# Reading a nanobody interface with HPr, swap by swap

The target was HPr, a small phosphocarrier protein of the bacterial sugar phosphotransferase system.

Target sequence: MPVRKAIVSAAIGLHARPAAVFVRAVTDSGLPVTIRKDGIDAVDARSLLEVMTADFNYGCEVELAVKESALPAGKSLGEAEAALSGLVELLASQKAS

Starting nanobody: EVQLVESGGGVVQPGGSLRLSCAASGFTDNSYFMQWYRQAAGIERELIASIRDDGTTDYVDSVKGRFTISRDNSENTMYLQMNSLRAEDTGLYYCAALKEDPPDGEWYDYWGQGTLVTVSS

Predicted starting complex, target first:
Amino acid sequence: MPVRKAIVSAAIGLHARPAAVFVRAVTDSGLPVTIRKDGIDAVDARSLLEVMTADFNYGCEVELAVKESALPAGKSLGEAEAALSGLVELLASQKAS
Amino acid sequence: EVQLVESGGGVVQPGGSLRLSCAASGFTDNSYFMQWYRQAAGIERELIASIRDDGTTDYVDSVKGRFTISRDNSENTMYLQMNSLRAEDTGLYYCAALKEDPPDGEWYDYWGQGTLVTVSS
């Protein structure tokens, strides 16, 4: 249900430090965020290994999502929407790295 | 200066075990991911396992159930326990550290020099 599109802006893609920064932000949100691109099934954005091995390259359009049915107790749809918007901004901010 | 030093590589028979170590120095805290990569001859370096500072681990399918990554934050050391080794596990094993906020303000991935593992009869 909550879904946001983003562009991977880091020149090296979601690898190395850009990936670590992204994954840490996801895990700090406390939400089961997934990330996907055309051609692959969504991967768990809380896993640095899965994010790095799924090959999200520079300029790749990705889809960030939280299934409403997967929301932890005490988390609202509004919190999920806000967290996804923050992650979109994070991905956009990495182009200088 | 941040340094990573691997040790524990050697020659072992198929089905055997080895324990690799990666000693980290120069970090001011433990807030970083540590990873093991391996590189077989003629092949690009492959990420095989990752551990974050809270102990959360992940593995590629080819090593799940055979390899265990662990971390001792008090000694700044990461380990890879490798069991049920196969010939295809032969290669150079590298440790890496990924820090979001490196101690000198630079954005670096940190790498060790590698330790050789040979699985042969």
């Amino acid at each position: 249900m909550p879904v946001r599109k983003a562009i991977v802006s880091a020149a090296i893609g979601l690898h190395a430090r850009p990936a670590a920064v992204f994954v840490r932000a996801v895990t700090d949100s406390g939400l089961p965020v997934t990330i996907r691109k055309d051609g692959i099934d969504a991967v768990d954005a809380r896993s640095l290994l899965e994010v790095m091995t799924a090959d999200f390259n520079y300029g790749c359009e990705v889809e960030l999502a939280v299934k409403e049915s997967a929301l932890p107790a005490g988390k609202s749809l509004g919190e999920a929407e806000a967290a996804l918007s923050g992650l979109v901004e994070l991905l956009a901010s990495q182009k200088a790295s | 200066e941040v340094q990573l030093v691997e040790s524990g590589g050697g020659v072992v028979q198929p089905g055997g075990s080895l324990r690799l170590s990666c000693a980290a120095s120069g970090f001011t805290d433990n807030s970083y991911f540590m990873q093991w990569y391996r590189q077989a001859a003629g092949i690009e370096r492959e990420l095989i396992a990752s551990i974050r500072d809270d102990g959360t681990t992940d593995y590629v399918d080819s090593v799940k159930g055979r390899f265990t990554i662990s971390r001792d934050n008090s000694e700044n050391t990461m380990y890879l326990q490798m069991n049920s080794l196969r010939a295809e596990d032969t290669g150079l094993y590298y440790c890496a550290a990924l820090k979001e906020d490196p101690p000198d303000g630079e954005w670096y991935d940190y790498w060790g020099q590698g330790t050789l593992v040979t699985v042969s009869s």

The site on HPr was mostly helical and drew on two stretches of the chain. One ran from A16 to T27, with the basic R17 and R24 flanking the nonpolar A20, V21 and V23. The other led from the loop residues R46 and S47 into a helix bearing L48, L49, E50, M52 and T53.

All structures and binding outcomes here were computed, not measured. Each step made one or two swaps in the incumbent, the best design so far, and was compared with it. Swaps always refer to the nanobody, whose binding loops are CDR1, CDR2 and CDR3.

## Step 1: S31E and R52K

S31E added an acid to CDR1, and R52K exchanged one base for another in CDR2. The starting design had no reliable pose from which to read contacts. The pair was predicted to bind better and became the incumbent. K52 hydrogen-bonded to HPr's T27 and R46 backbone, while E31 only grazed its R24. The lysine's bonds offered a plausible explanation, but this step could not separate the swaps.

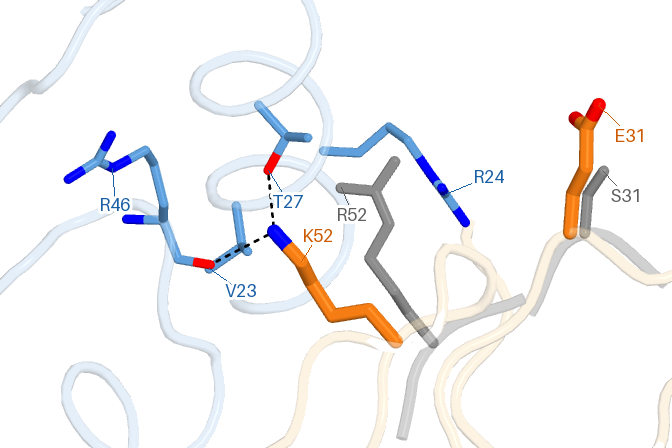
R52K and S31E near HPr's V23, R24, T27 and R46, with old side chains in gray, new ones in orange and target residues in blue. Only one of the repeated predictions is pictured each time, with dashes for its possible hydrogen bonds; only those that persist from model to model count as bonds in the text.

## Step 2: F33V and W107V

Two aromatics became valine. F33 in CDR1 had rested on HPr's A20, V23, R24 and L48, whereas W107 in CDR3 had no consistent partner. Predicted affinity decreased sharply, and the nanobody could no longer be placed reliably. Valine was probably too small to cover the patch under F33, though losing the tryptophan may also have mattered.

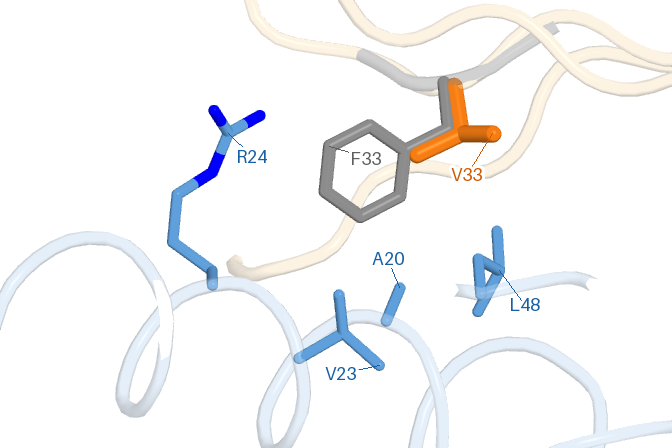
F33V overlaid on the earlier pose, with HPr's A20, V23, R24 and L48.

## Step 3: D58E

D58E lengthened a CDR2 acid that had hydrogen-bonded to HPr's S47 and lain against its L49, near the like-charged E50. The swap was computed to be unfavorable. No dependable pose emerged. Since the charge was unchanged, the extra methylene may have carried the carboxylate past its hydrogen-bonding position.

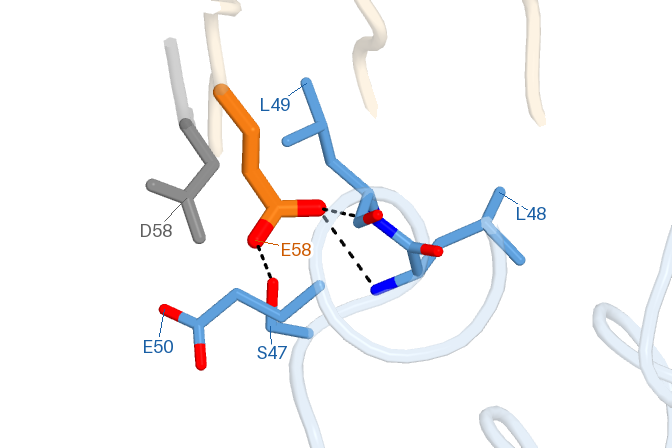
D58E beside HPr's S47, L48, L49 and E50.

## Step 4: D109E

D109E made the same extension in CDR3, where the aspartate had leaned on HPr's A16. Predicted affinity increased, and the swap was kept. E109 only brushed A16, but the nanobody's L98 gained contact with HPr's A20, while its S50 eased away from HPr's L49. The benefit may therefore have come indirectly, from how CDR3 settled.

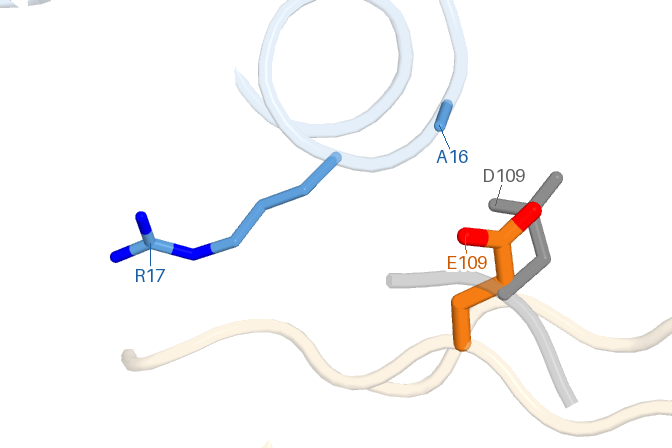
D109E with HPr's A16 and R17.

## Step 5: K52L

K52L replaced the amine linking HPr's T27 and R46 backbone with a branched hydrocarbon. The variant was predicted to bind far worse and had no trustworthy pose. A leucine side chain cannot donate hydrogen bonds, which suggested that this polar link helped anchor the nanobody.

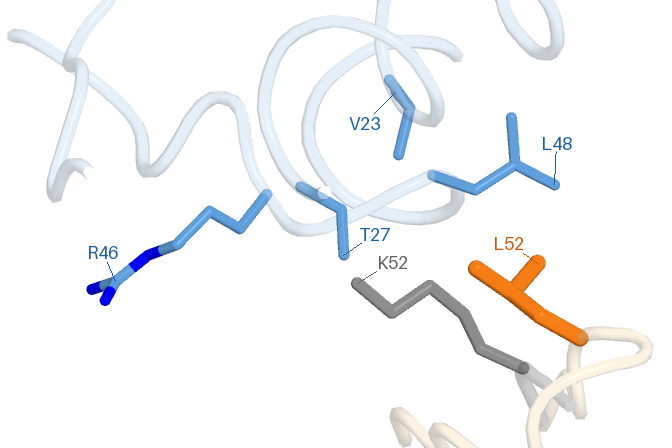
K52L among HPr's V23, T27, R46 and L48.

## Step 6: W107D

W107D put a small acid in place of the CDR3 tryptophan, which still lacked a stable target contact. The result was a predicted loss. D107 found no partner either, and the nanobody's Q35 left HPr's L48 as its S50 returned to HPr's L49. The contacts at position 107 did not explain the outcome.

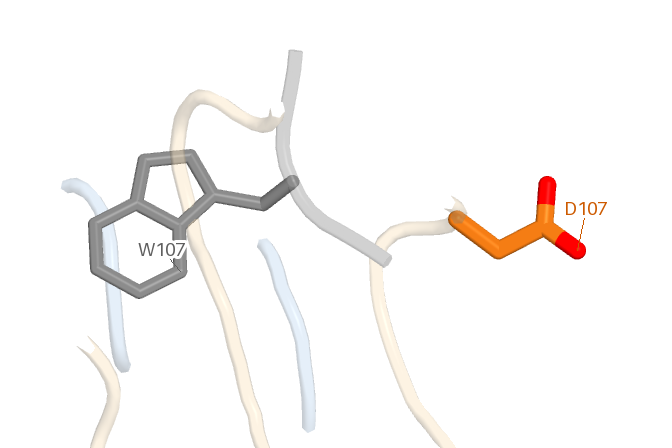
W107D, with the earlier nanobody overlaid on the new pose and no HPr residue near enough to draw.

## Step 7: K52R and Y59R

Arginine entered two CDR2 positions: K52, bonded to HPr's T27 and R46 backbone, and Y59, which skimmed its L49. Together the swaps were expected to reduce affinity greatly, and the pose became uncertain. The starting design had also carried R52 and lacked a clear pose, so the broad guanidinium group may fit poorly there, but Y59R could equally have been responsible.

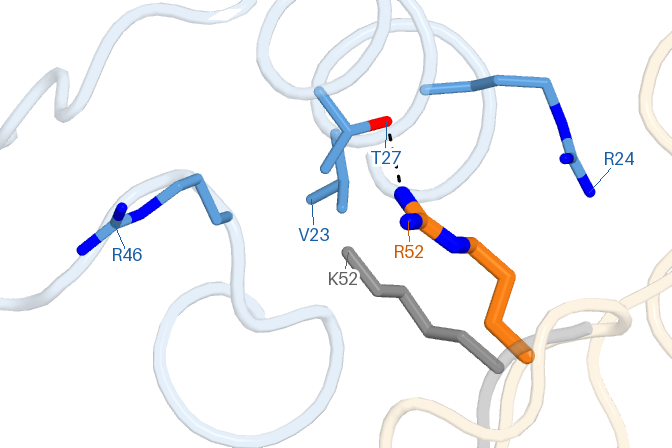
K52R near HPr's V23, R24, T27 and R46.

## Step 8: D58L

D58L removed both the hydrogen bond to HPr's S47 and the negative charge near its E50. Predicted affinity decreased. The pose shifted, with L58 lying on HPr's L49 and T53. The nanobody's F33 traded target residues V23 and R24 for L49, its Q35 lost target L48, and its Y37 reached target I12 and H15. The new packing apparently could not replace a polar contact that helped set the orientation.

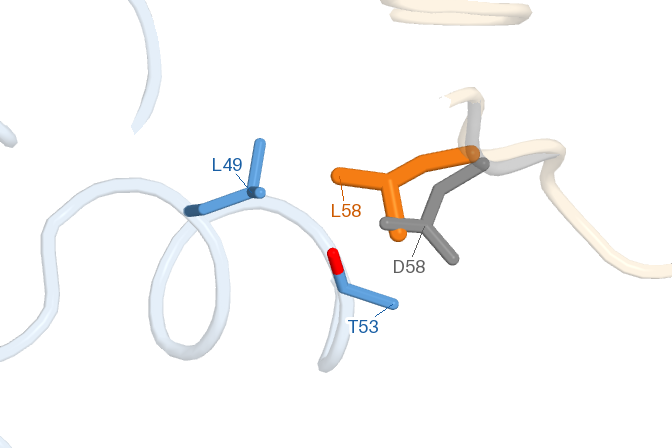
D58L with HPr's L49 and T53, the earlier nanobody overlaid on the new pose.

## Step 9: E31S

E31S restored the original serine where glutamate had lightly touched HPr's R24. This variant was predicted to bind far better and became the incumbent, retaining K52 and E109. S31 held no lasting contact, but the nanobody's framework residue L47 now met HPr's T53. A smaller residue may have allowed better seating overall. The reversal also suggested that R52K had supplied the gain in step 1.

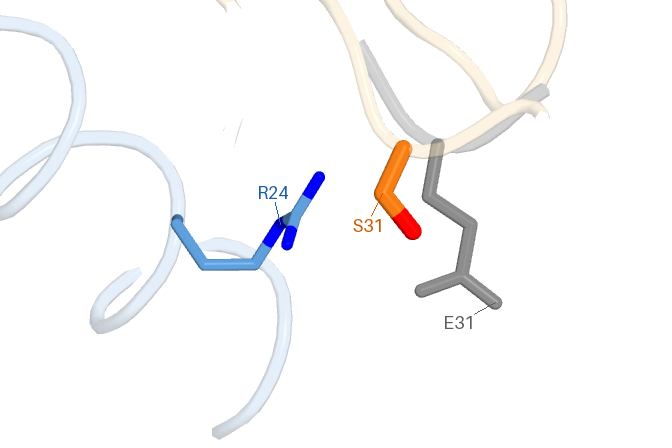
E31S beside HPr's R24.

## Step 10: E106W

E106W placed an indole where a CDR3 glutamate had formed a salt bridge with HPr's R17. It was computed to be strongly unfavorable. W106 lay against R17 and the nanobody's S50 against HPr's L49, but its L98 lost HPr's L48. Covering the arginine seemed a poor substitute for pairing with its charge.

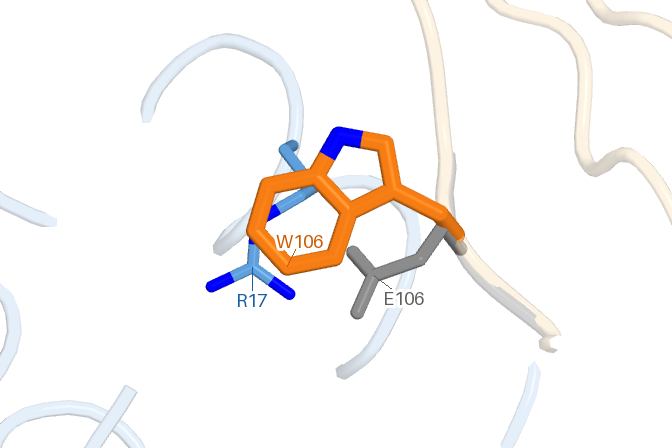
E106W next to HPr's R17.

## Step 11: S50V

S50V made a CDR2 serine, in marginal contact with HPr's L49, larger and nonpolar. The swap was expected to reduce affinity. Valine nestled against both L48 and L49 of HPr, so the contacts did not account for the loss. Added hydrophobic contact was no guarantee of a better prediction.

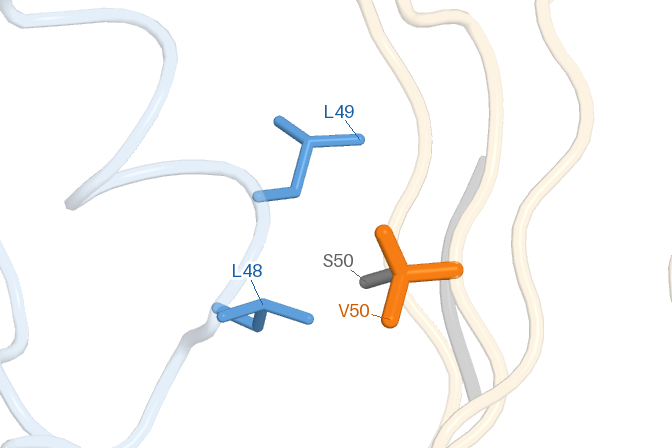
S50V with HPr's L48 and L49.

## Step 12: Y59G

Y59G deleted a CDR2 side chain that had only glanced off HPr's L49. A large predicted loss followed, with no reliable pose. So faint a contact could hardly explain this. The tyrosine may have supported the nanobody's own structure, and glycine's flexibility may have loosened the backbone beside its D58.

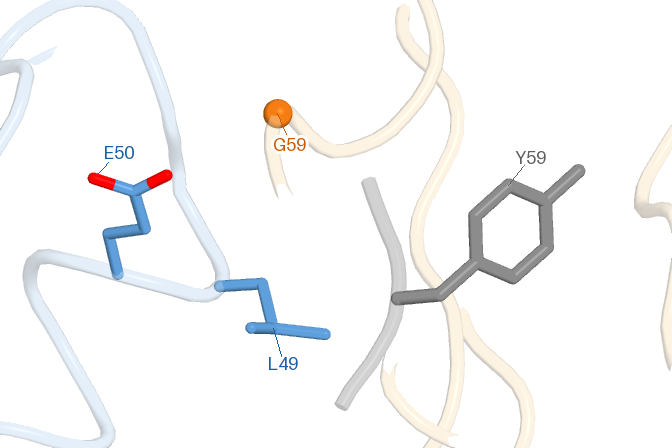
Y59G overlaid on the earlier pose, near HPr's L49 and E50.

## Step 13: K52N

K52N substituted a short, neutral amide for the lysine spanning HPr's T27 and R46. The variant was predicted to bind worse. N52 kept the bond to the R46 backbone but not the one to T27. The nanobody's Q35 and L98 also lost HPr's L48, and its L47 lost HPr's T53. Asparagine seemed to do part of lysine's job, consistent with a milder penalty than leucine's.

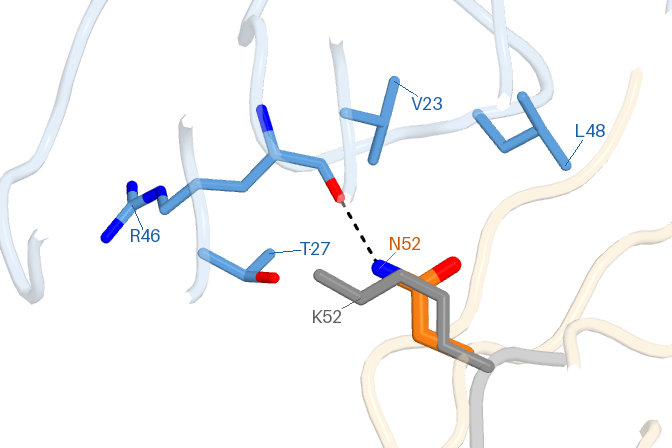
K52N among HPr's V23, T27, R46 and L48.

## Step 14: D53W and E106W

Tryptophans replaced two salt-bridging acids, D53 in CDR2 and E106 in CDR3, the respective partners of HPr's R24 and R17. Predicted affinity decreased steeply. Each ring rested on its arginine, but both charge pairs were gone, and packing on HPr's L48 and T53 thinned. Because E106W was already costly alone, the share due to D53W remained unknown.

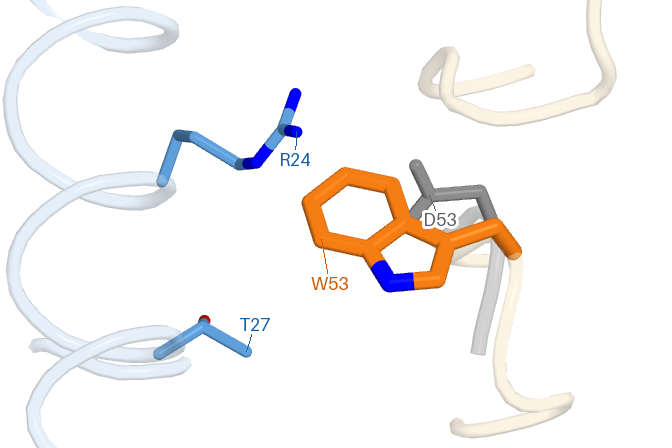
D53W beside HPr's R24 and T27.

## Step 15: S31F and Y59F

S31F enlarged a CDR1 residue with no regular partner, and Y59F removed the hydroxyl from the tyrosine brushing HPr's L49. The combination was computed to be unfavorable. Neither position changed its own contacts. Elsewhere, HPr's R24 gained the nanobody's Y32 but lost both its F33 packing and its D53 salt bridge. That rearrangement may have been the cost, though it could not be assigned to either swap.

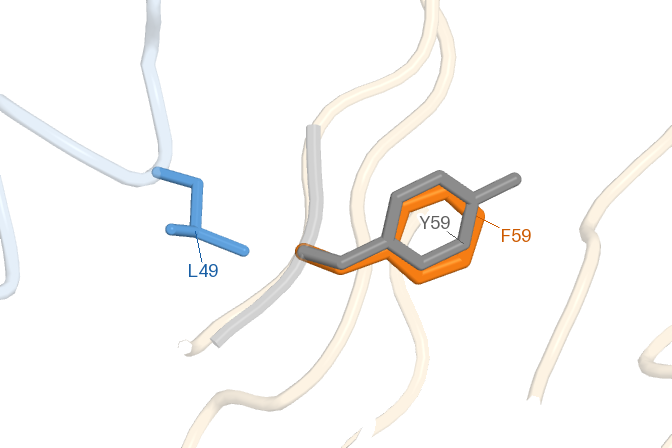
Y59F next to HPr's L49.

## Step 16: D58K

D58K reversed the charge of the aspartate that bonded to HPr's S47 close to its E50. The variant was predicted to bind much worse and could not be positioned with confidence. Lysine might in principle have attracted E50, but the three replacements tried here suggested that aspartate's short reach to S47 mattered more than the nearby repulsion.

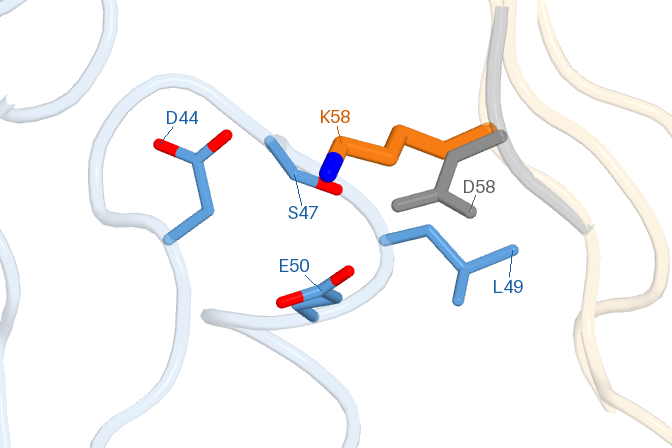
D58K overlaid on the earlier pose, with HPr's D44, S47, L49 and E50.

## Step 17: S31R and Y59K

Positive charges replaced S31, which had no persistent contact, and Y59, at the edge of HPr's L49. The predicted loss was large. R31 formed a salt bridge with HPr's D28 but pressed against its like-charged R24, while K59 still only skimmed L49. The nanobody's E100 gained packing on target A20, V21 and R24, as contacts with target L48 and T53 fell away. Repulsion, the missing tyrosine or both may have outweighed the new bridge.

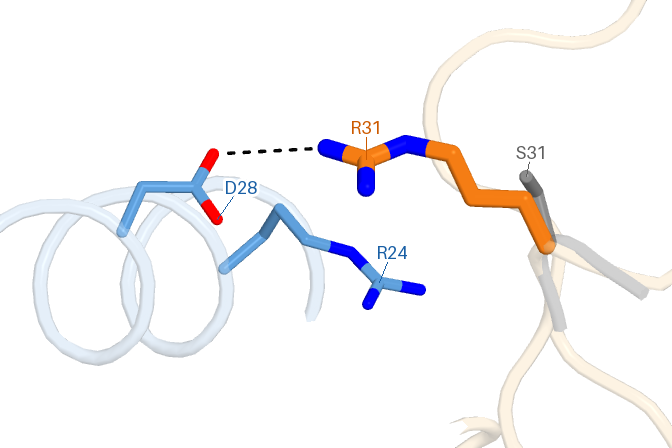
S31R with HPr's R24 and D28.

## Step 18: S31T

S31T added just a methyl group to the CDR1 serine, which had no fixed partner on HPr. The swap was expected to reduce affinity. T31 grazed HPr's R24, and the nanobody's S50 gained target L49 while its L47 lost target T53. That last contact was absent with every larger residue tried at position 31, hinting that bulk there altered the seating.

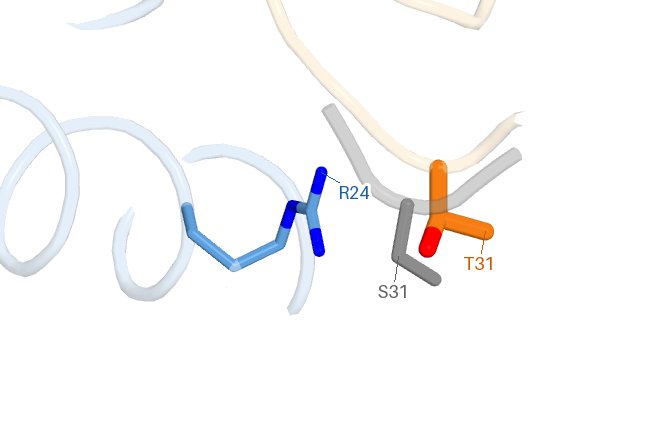
S31T beside HPr's R24.

## Step 19: F33M

F33M exchanged the CDR1 ring lying across HPr's A20, V23, R24 and L48 for a flexible nonpolar chain. It was computed to be highly unfavorable, leaving no convincing pose. Hydrophobicity alone appeared insufficient. In keeping with the valine result, the patch probably suited a broad, rigid ring.

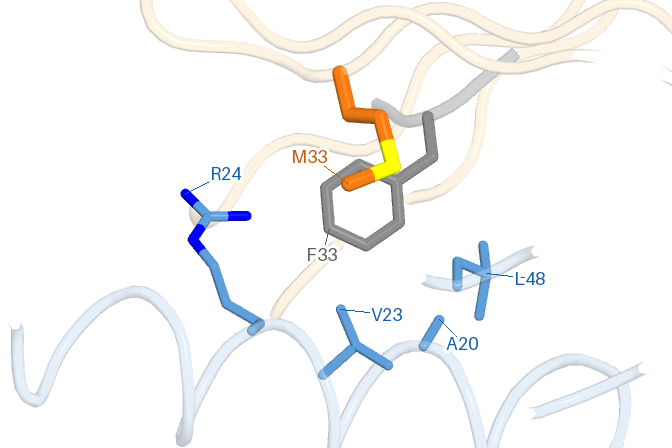
F33M among HPr's A20, V23, R24 and L48.

## What HPr wants from a binder

The best design was the incumbent from step 9. It differed from the start only by R52K and D109E and was predicted to bind far better, with moderate confidence in the modelled interface.

Final nanobody: EVQLVESGGGVVQPGGSLRLSCAASGFTDNSYFMQWYRQAAGIERELIASIKDDGTTDYVDSVKGRFTISRDNSENTMYLQMNSLRAEDTGLYYCAALKEDPPDGEWYEYWGQGTLVTVSS

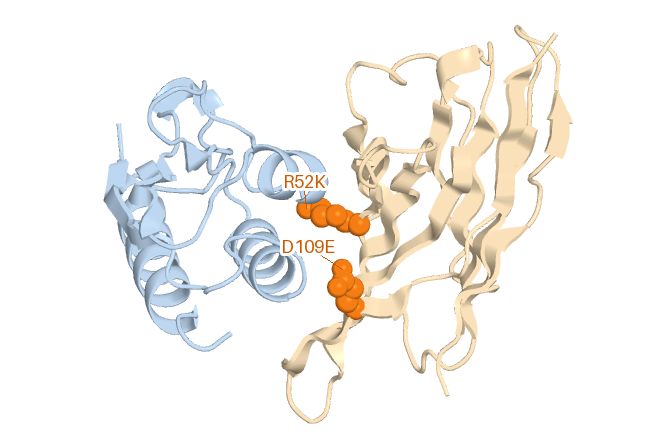
The whole final complex, with HPr in pale blue, the nanobody in pale orange and the R52K and D109E side chains as orange spheres.

The predictions favored a nonpolar center, with an aromatic F33 covering HPr's A20, V23, R24 and L48. Around it, the nanobody's Q35 and L98 met target L48, and its framework residues L47 and V60 met target L49. W107, without a stable partner earlier, lay on HPr's R17, A20, V21 and R24 in the final model.

They also favored polar side chains of particular lengths: lysine at 52 to reach both HPr's T27 and its R46 backbone, aspartate at 58 for its S47, and glutamate over aspartate at 109. Acids matched the target's arginines, with E106 on R17 and both D53 and E100 on R24, although only E106 was tested alone.

Finally, the predictions favored keeping a small serine at 31 and a tyrosine at 59, despite their scant contact with HPr. They argued against removing the ring at 33, trading hydrogen bonds or salt bridges for hydrophobic bulk, putting valine at nanobody position 50, and replacing D58 merely because a like charge lay nearby.